# Side-chain replacements in a nanobody modelled against a RIO kinase

The target was the serine protein kinase RIO from Thermoprotei, or possibly one domain of it.

Target sequence: MVKLVEKIRMELNKHEIELLDIYRYNSSKGSGRTYDTFRVAYGGNVFLVKFDKVKEAMSLDEIVKRIVEEVGAK

Starting nanobody (VHH), numbered sequentially along the chain: QVQLQESGGGLVQAGGSLRLSCAASGTINSEDVMGWYRQAPGKERELVAGITRDGYTYYADSVKGRFTISRDNAKNTVYLQMNSLKPEDTAVYYCAVQKFDPGRSGPGDFYWGQGTQVTVSS

Computed backbone of the complex, before any changes:
């Protein structure tokens, strides 16, 4: 059984993006929304990519496409 | 605010080893990345190695297999073990903390040490 995080890592590696970690935060203000942030390495730089929701609430393609766009990979 | 104190630089013969240390003062959050960068004369500052709080490491291709980054979270200290040094490794080495705002995507903000010279003679 391949876990979601490993599926994300494998797809990101195809774009030469290395997944470093994922952190989950809760917004305590207002609605109390939970969201994930990803730290990735690309082109000799490290980026944070913030999502509006947790990774389990998104498709693999949504996650990967957003990260690819954020770091400027092809 | 983060302040960084580097140590361990110097002159070494090709094939030799050096170990750099960097102590950070101030708050290092779980999302922040510590690392080493270097700048050779006439070149841009480049990533050498980075390490997350959980111990995940990332290296520039030019140093993979020769350099090892590690950290001591209790001391907020990061180390760079440099083995099999080459003249091409000659540079000023900077310790860095890359602080991220978890509410905002992007490369965050860098805090730098003053740098330590590493010179590798042939």

All structures and binding effects described here were computed, and none is an experimental finding.

## Step 1: S30T+G103N+G106L

The predicted effect of S30T+G103N+G106L on binding was negative. In the starting design, Ser30 of CDR1 rested against the target's Tyr23. In CDR3, Gly103 only grazed target Tyr35 and Lys50, while Gly106 formed a main-chain hydrogen bond with Leu48, a strand residue of the target.

The variant could not be placed on the target with confidence, so its contacts were unknown. A glycine paired so closely with a strand may leave little room for leucine, but any of the three replacements could have been responsible. The starting design remained the template, the best design so far and the basis for the next step.

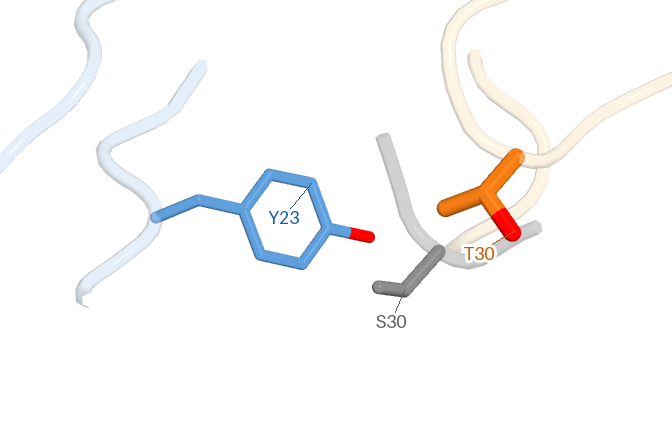
The S30T replacement beside target Tyr23, with the old side chain in gray, the new one in orange and target residues in blue. Throughout, dashed lines are the polar contacts of just the one model drawn; the text counts only contacts that most of the models share.

## Step 2: S105L

After S105L, the predicted affinity for the target was lower. Ser105 in CDR3 had hydrogen-bonded to the backbone of target Lys50 and to Arg66, and lay against Glu70, the latter two being helix residues. The leucine variant yielded no reliable pose. Leucine is larger than serine and lacks its hydroxyl, so it was probably a poor match for this charged, polar site. Ser105 was retained.

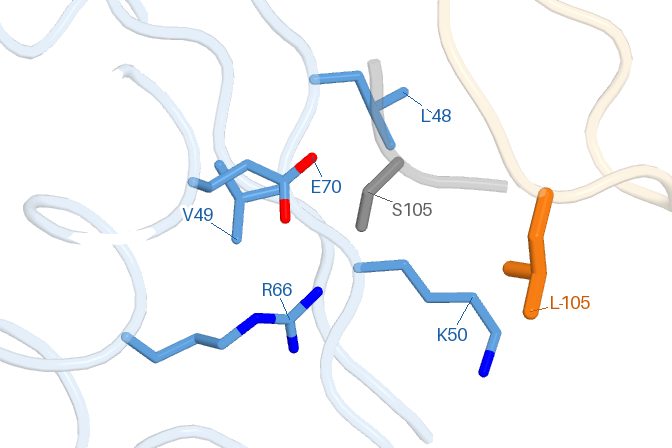
S105L, with the variant laid onto the template's pose, among target Leu48, Val49, Lys50, Arg66 and Glu70.

## Step 3: D54R

The computed effect of D54R on binding was favorable. Asp54 in CDR2 had made only marginal contact with target Tyr23. Arg54 packed against that residue and hydrogen-bonded to the backbone of target Ile22, and the binder's Tyr56 gained contact with target Asp21.

Arginine's length probably let it reach a strand that aspartate could not. The replacement also exchanged a negative charge for a positive one near Asp21, although no salt bridge appeared at this stage. The variant became the template.

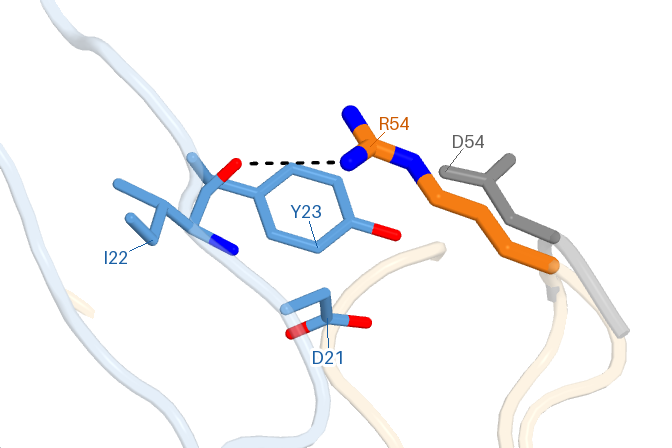
D54R alongside target Asp21, Ile22 and Tyr23.

## Step 4: Y58F+P107R+F110Y

The predicted effect of Y58F+P107R+F110Y on binding was positive. In CDR2, Phe58 lay against target Leu20 and Val46 just as Tyr58 had, suggesting that this nonpolar patch had no need of the hydroxyl. In CDR3, Arg107 kept the contact that proline had made with target Phe47, and added packing and a hydrogen bond to Asn45. Tyr110 brushed target Asn45 and Val46, where Phe110 had brushed Asn45 alone.

Elsewhere, the binder's Tyr56 exchanged its contact with target Asp21 for packing and a hydrogen bond with Glu18. Arg107 showed the clearest local gain, but the benefit could not be assigned to one replacement. All three were carried forward.

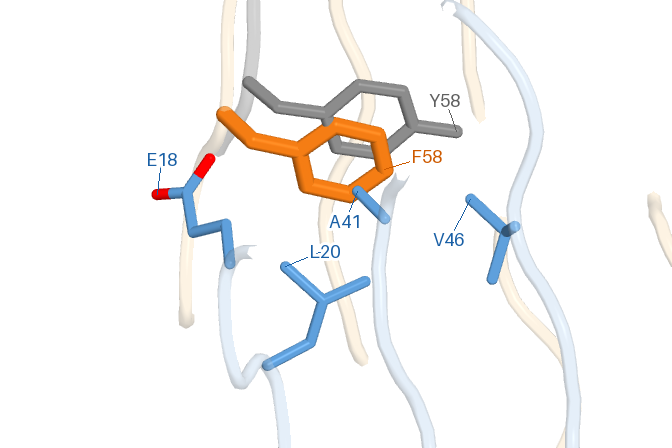
Y58F with target Glu18, Leu20, Ala41 and Val46.

## Step 5: G103T

After G103T, the modelled affinity was higher. Like the glycine before it, Thr103 in CDR3 made only slight contact with target Tyr35 and Lys50. The changes lay elsewhere: the backbone of binder Pro102 gained a hydrogen bond to target Tyr35, and binder Tyr56 gained one to target Arg9. In CDR1, Ser30 lost its packing against target Tyr23, and Glu31 its hydrogen bond to target Tyr25.

Threonine restricts the backbone more than glycine and may have steadied the loop, though its own contacts did not explain the improvement. Thr103 entered the template.

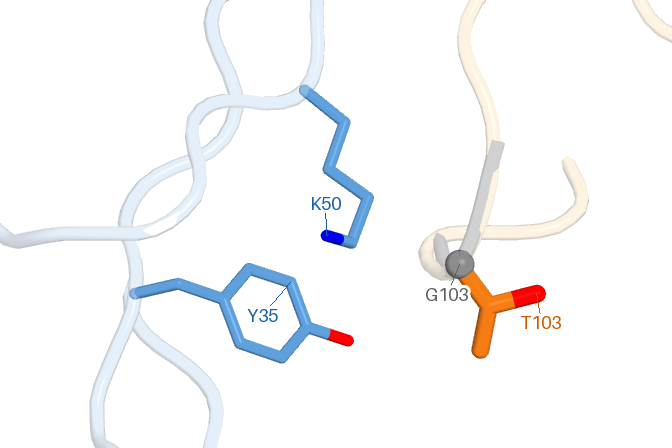
G103T near target Tyr35 and Lys50.

## Step 6: E31I

The computed effect of E31I on binding was strongly detrimental. Glu31 in CDR1 had hydrogen-bonded through its backbone to target Arg39, whereas Ile31 held no lasting contact with the target. The binder's Asp32 instead packed against Arg39 and formed a salt bridge with it, and framework Tyr37 bonded to the backbone of target Gly44.

Against these gains, binder Ser30 lost a backbone hydrogen bond to target Tyr23, Tyr56 lost its bond to target Glu18, and Phe100 lost contact with target Arg39. Such scattered changes suggested a shift of the whole pose in this template, rather than the loss of one side-chain interaction. The replacement was discarded.

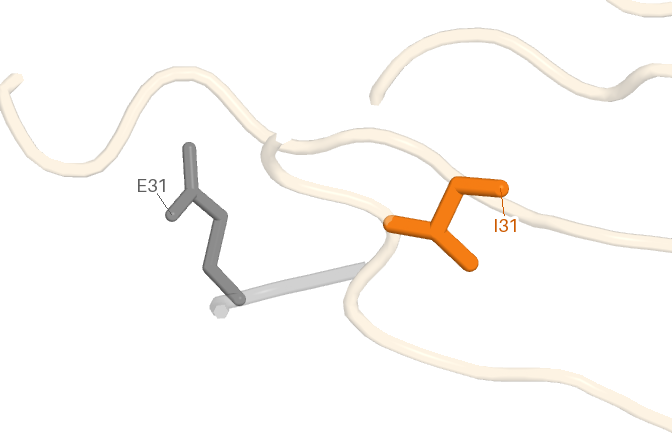
E31I, with the old binder laid onto the new pose and no target residue close enough to be drawn.

## Step 7: F58N+T103V+G106Y

The predicted effect of F58N+T103V+G106Y on binding was strongly negative, and no dependable pose emerged. Asparagine replaced the CDR2 ring that had covered target Leu20 and Val46 with a small polar group. Valine removed the hydroxyl of Thr103, on the fringe of target Tyr35 and Lys50, and tyrosine added bulk where Gly106 had paired with the target's Leu48 backbone. Lost hydrophobic packing and crowding at the strand were both plausible causes, but could not be separated. The template was unchanged.

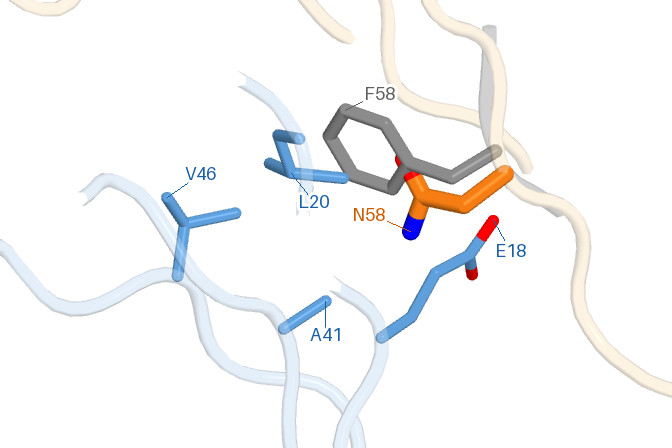
F58N, with the variant laid onto the template's pose, near target Glu18, Leu20, Ala41 and Val46.

## Step 8: Q98I

After Q98I, the predicted affinity was higher. Gln98 in CDR3 had packed against target Val46 and hydrogen-bonded to its backbone, whereas Ile98 scarcely reached it. The binder's Gly108, however, now formed a main-chain hydrogen bond with Val46. Framework Tyr37 bonded to the backbone of target Gly44, and Arg54 gained a salt bridge with target Asp21. Binder Thr52 lost contact with Asp21, and Tyr56 lost its bonds to target Arg9 and the Leu19 backbone.

One interpretation was that removing the glutamine amide freed the Val46 backbone to pair with the loop itself. Ile98 was carried forward.

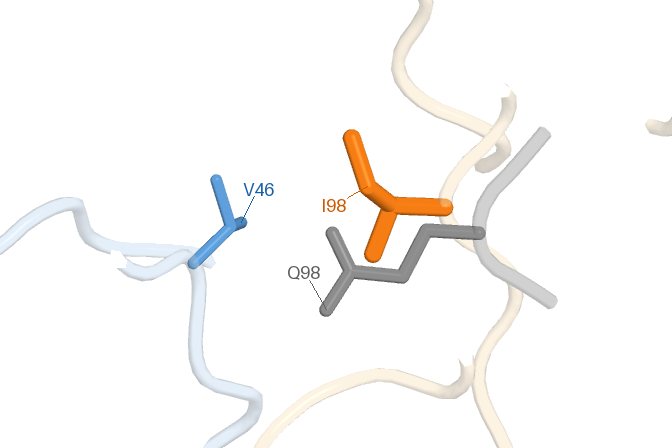
Q98I beside target Val46.

## Step 9: Y56L+G106R+R107G

The modelled effect of Y56L+G106R+R107G on binding was strongly detrimental. Tyr56 in CDR2 had hydrogen-bonded to target Glu18 and packed against Glu18 and Leu20. In CDR3, Gly106 had paired with target Leu48, and Arg107 had bonded to target Asn45 while lying against Asn45 and Phe47.

The variant had no trustworthy pose. Leucine and glycine could not supply the former side-chain hydrogen bonds, and arginine at 106 may have obstructed the backbone pairing, but their separate contributions were unknown. None was kept.

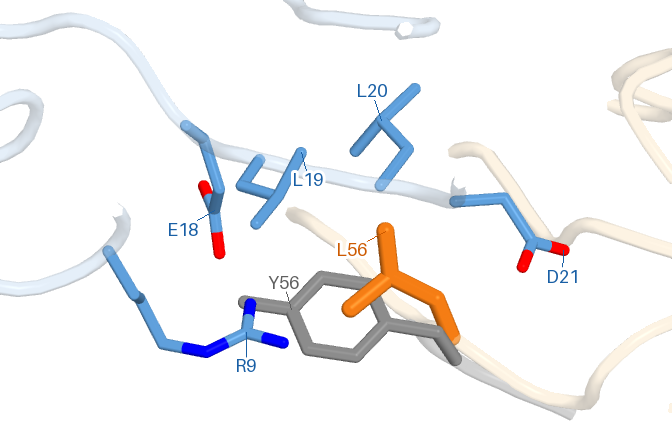
Y56L, with the variant laid onto the template's pose, near target Arg9, Glu18, Leu19, Leu20 and Asp21.

## Step 10: R54I+I98M+F100L

The predicted effect of R54I+I98M+F100L on binding was negative. Ile54 still touched target Asp21, but lacked arginine's salt bridge to it, the hydrogen bond to the Ile22 backbone and the packing against Tyr23. Met98 made fuller contact with target Val46 than isoleucine had. In CDR3, Leu100 met the same target residues as Phe100: Arg39, Val46, Phe47 and Leu48.

Binder Val33 gained contact with target Val46, while Tyr56 gained a bond to the target's Leu19 backbone and lost its packing against Glu18. The loss of Arg54 was the most visible cost and agreed with step 3, although the other replacements may have contributed. The template stood.

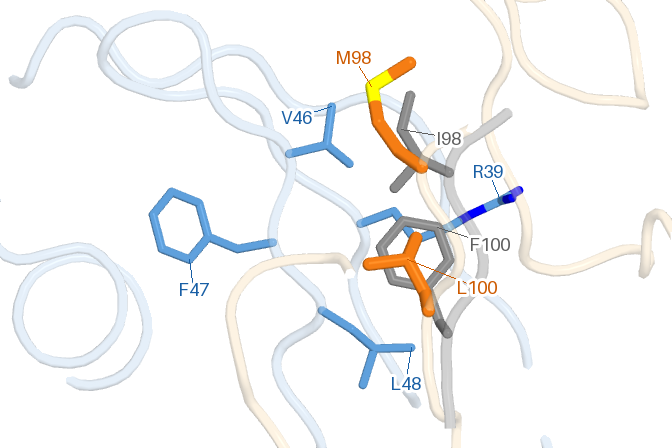
F100L and I98M with target Arg39, Val46, Phe47 and Leu48.

## Step 11: F100Y

After F100Y, the computed affinity was much lower. Tyr100 still lay against target Val46, Phe47 and Leu48, and added a hydrogen bond to the Val46 backbone, but no longer packed against Arg39. Binder Glu31 regained its bond to target Tyr25. Meanwhile, the Arg54 salt bridge to target Asp21, the Tyr56 packing on target Glu18 and the Arg107 bond to target Asn45 all disappeared.

Accommodating a hydroxyl in this largely nonpolar site appeared to disturb both CDR2 and CDR3, at a cost that the new hydrogen bond did not repay. Phe100 was retained.

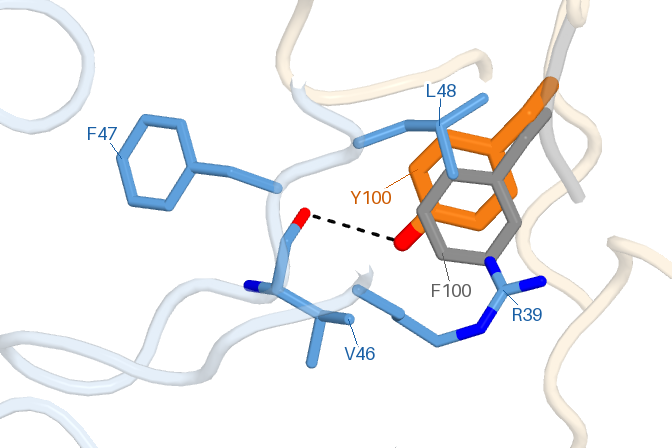
F100Y against target Arg39, Val46, Phe47 and Leu48.

## Step 12: F100W+G106Y+Y110L

The predicted effect of F100W+G106Y+Y110L on binding was strongly detrimental, and the complex could not be modelled with confidence. All three replacements lay in CDR3. Tryptophan enlarged the ring that had rested on target Arg39, Val46, Phe47 and Leu48, and tyrosine replaced the glycine paired with Leu48. Leucine displaced Tyr110, which in this template hydrogen-bonded to the target's Val46 backbone. Crowding along that strand was a reasonable inference, though no single cause was established. The variant was set aside.

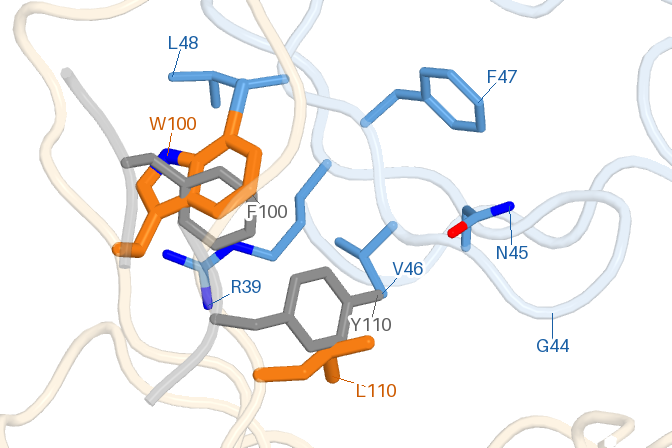
F100W and Y110L with target Arg39, Gly44, Asn45, Val46, Phe47 and Leu48.

## Step 13: E31I

The modelled effect of E31I on binding was essentially neutral in this template. Ile31 preserved both the packing against target Tyr23 and the backbone hydrogen bond to target Arg39, neither of which requires a carboxylate. The salt bridge between binder Arg54 and target Asp21 was lost.

The same replacement had been heavily penalized in step 6, on a template that differed only in having Gln98. The contacts gained with Ile98 may have made the pose more tolerant, but this was uncertain. Glu31 was kept.

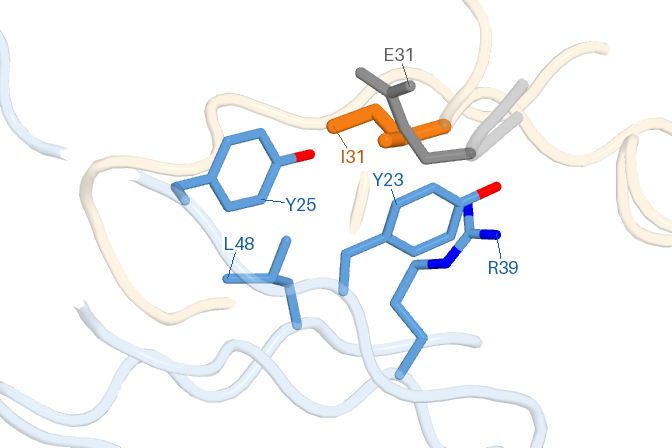
E31I with target Tyr23, Tyr25, Arg39 and Leu48.

## Step 14: I98V

After I98V, the predicted affinity was about the same. Valine, like isoleucine, only skimmed target Val46, and binder Phe58 gained contact with target Glu18. The similar results for these branched, nonpolar residues supported the idea that step 8 owed more to removing glutamine than to packing by isoleucine. Ile98 stayed in the template.

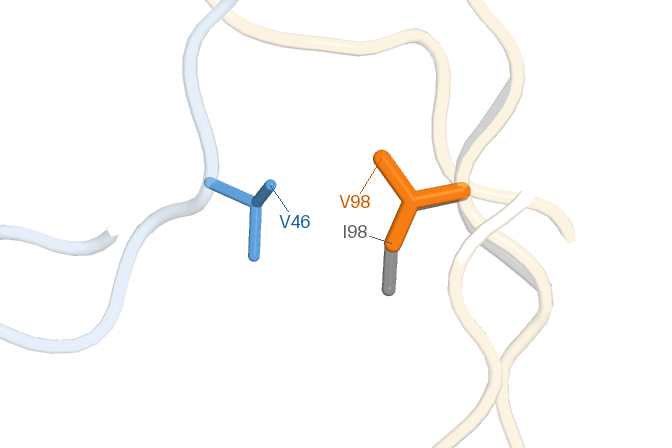
I98V beside target Val46.

## Step 15: V33I

The computed effect of V33I on binding was roughly neutral. Val33 in CDR1 had been at the limit of contact with target Arg39 and Val46, and the longer isoleucine packed against Arg39. However, binder Ser30 lost its backbone hydrogen bond to target Tyr23, and Arg54 its salt bridge to target Asp21. The gain and losses may have offset each other, and Val33 was retained.

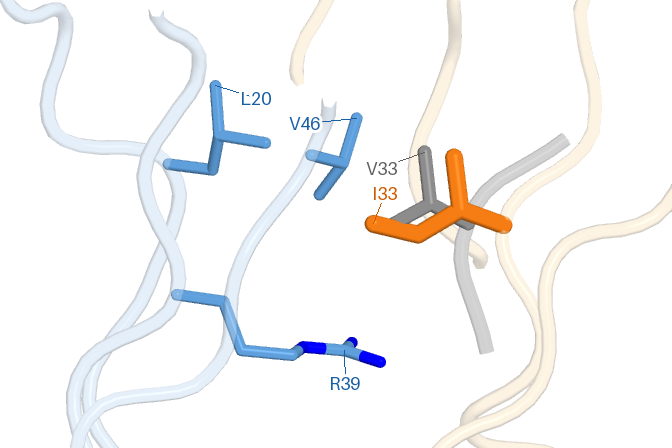
V33I near target Leu20, Arg39 and Val46.

## Step 16: T57K

The predicted effect of T57K on binding was close to neutral. Thr57 in CDR2 had only grazed target Glu18, and Lys57 made no persistent contact with the target. Despite the nearby negative charge, no salt bridge formed, probably because the lysine faced the solvent. The replacement was not adopted.

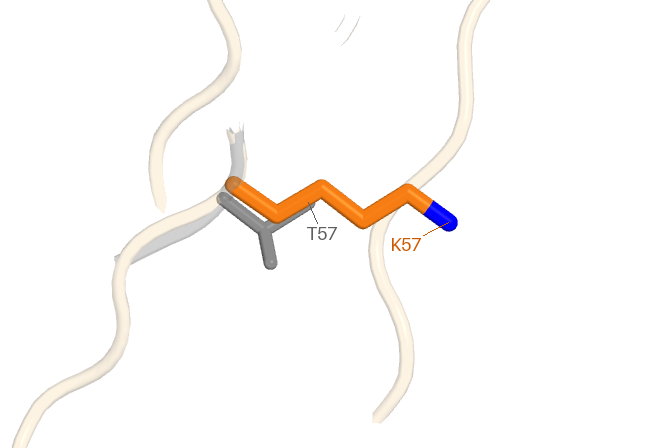
T57K, with no target residue close enough to be drawn.

## The design carrying D54R+Y58F+Q98I+G103T+P107R+F110Y

The best design was the template established in step 8. It was predicted to bind far better than the starting nanobody, and its interface was modelled with confidence.

Final sequence: QVQLQESGGGLVQAGGSLRLSCAASGTINSEDVMGWYRQAPGKERELVAGITRRGYTFYADSVKGRFTISRDNAKNTVYLQMNSLKPEDTAVYYCAVIKFDPTRSGRGDYYWGQGTQVTVSS

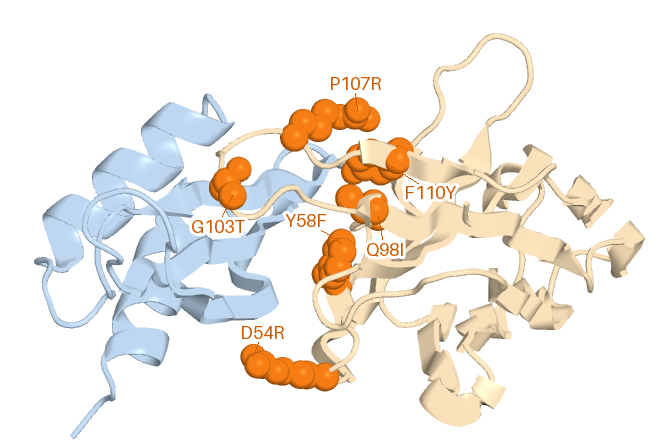
The whole final complex, with the target in pale blue, the binder in pale orange and the side chains that differ from the start as orange spheres.

## What the predictions favored against this target

The predictions favored a CDR3 lying closely along the target strand from Asn45 to Lys50, with binder Gly106 and Gly108 pairing with the backbones of target Leu48 and Val46. Phenylalanine suited binder position 100, over target Arg39, Val46, Phe47 and Leu48, and a small polar serine suited position 105, by target Lys50, Arg66 and Glu70. Isoleucine or valine served at 98, and threonine was preferred to glycine at 103. Arg107 and Tyr110 added hydrogen bonds to target Asn45 and Val46, although neither was tested alone.

In CDR2, the models favored a long, positive side chain at 54, reaching target Asp21, Ile22 and Tyr23. They also retained Tyr56 against target Glu18 and an aromatic ring at 58 over target Leu20, Ala41 and Val46, both changed only in combination. Binder positions 33 and 57 tolerated the replacements tried, while tolerance at 31 depended on the template.

The clearest changes to avoid were tyrosine at 100 and leucine at 105. Bulk at 106 also warranted caution: every variant that replaced this glycine was predicted to bind less well and lacked a reliable pose, though each carried other replacements too.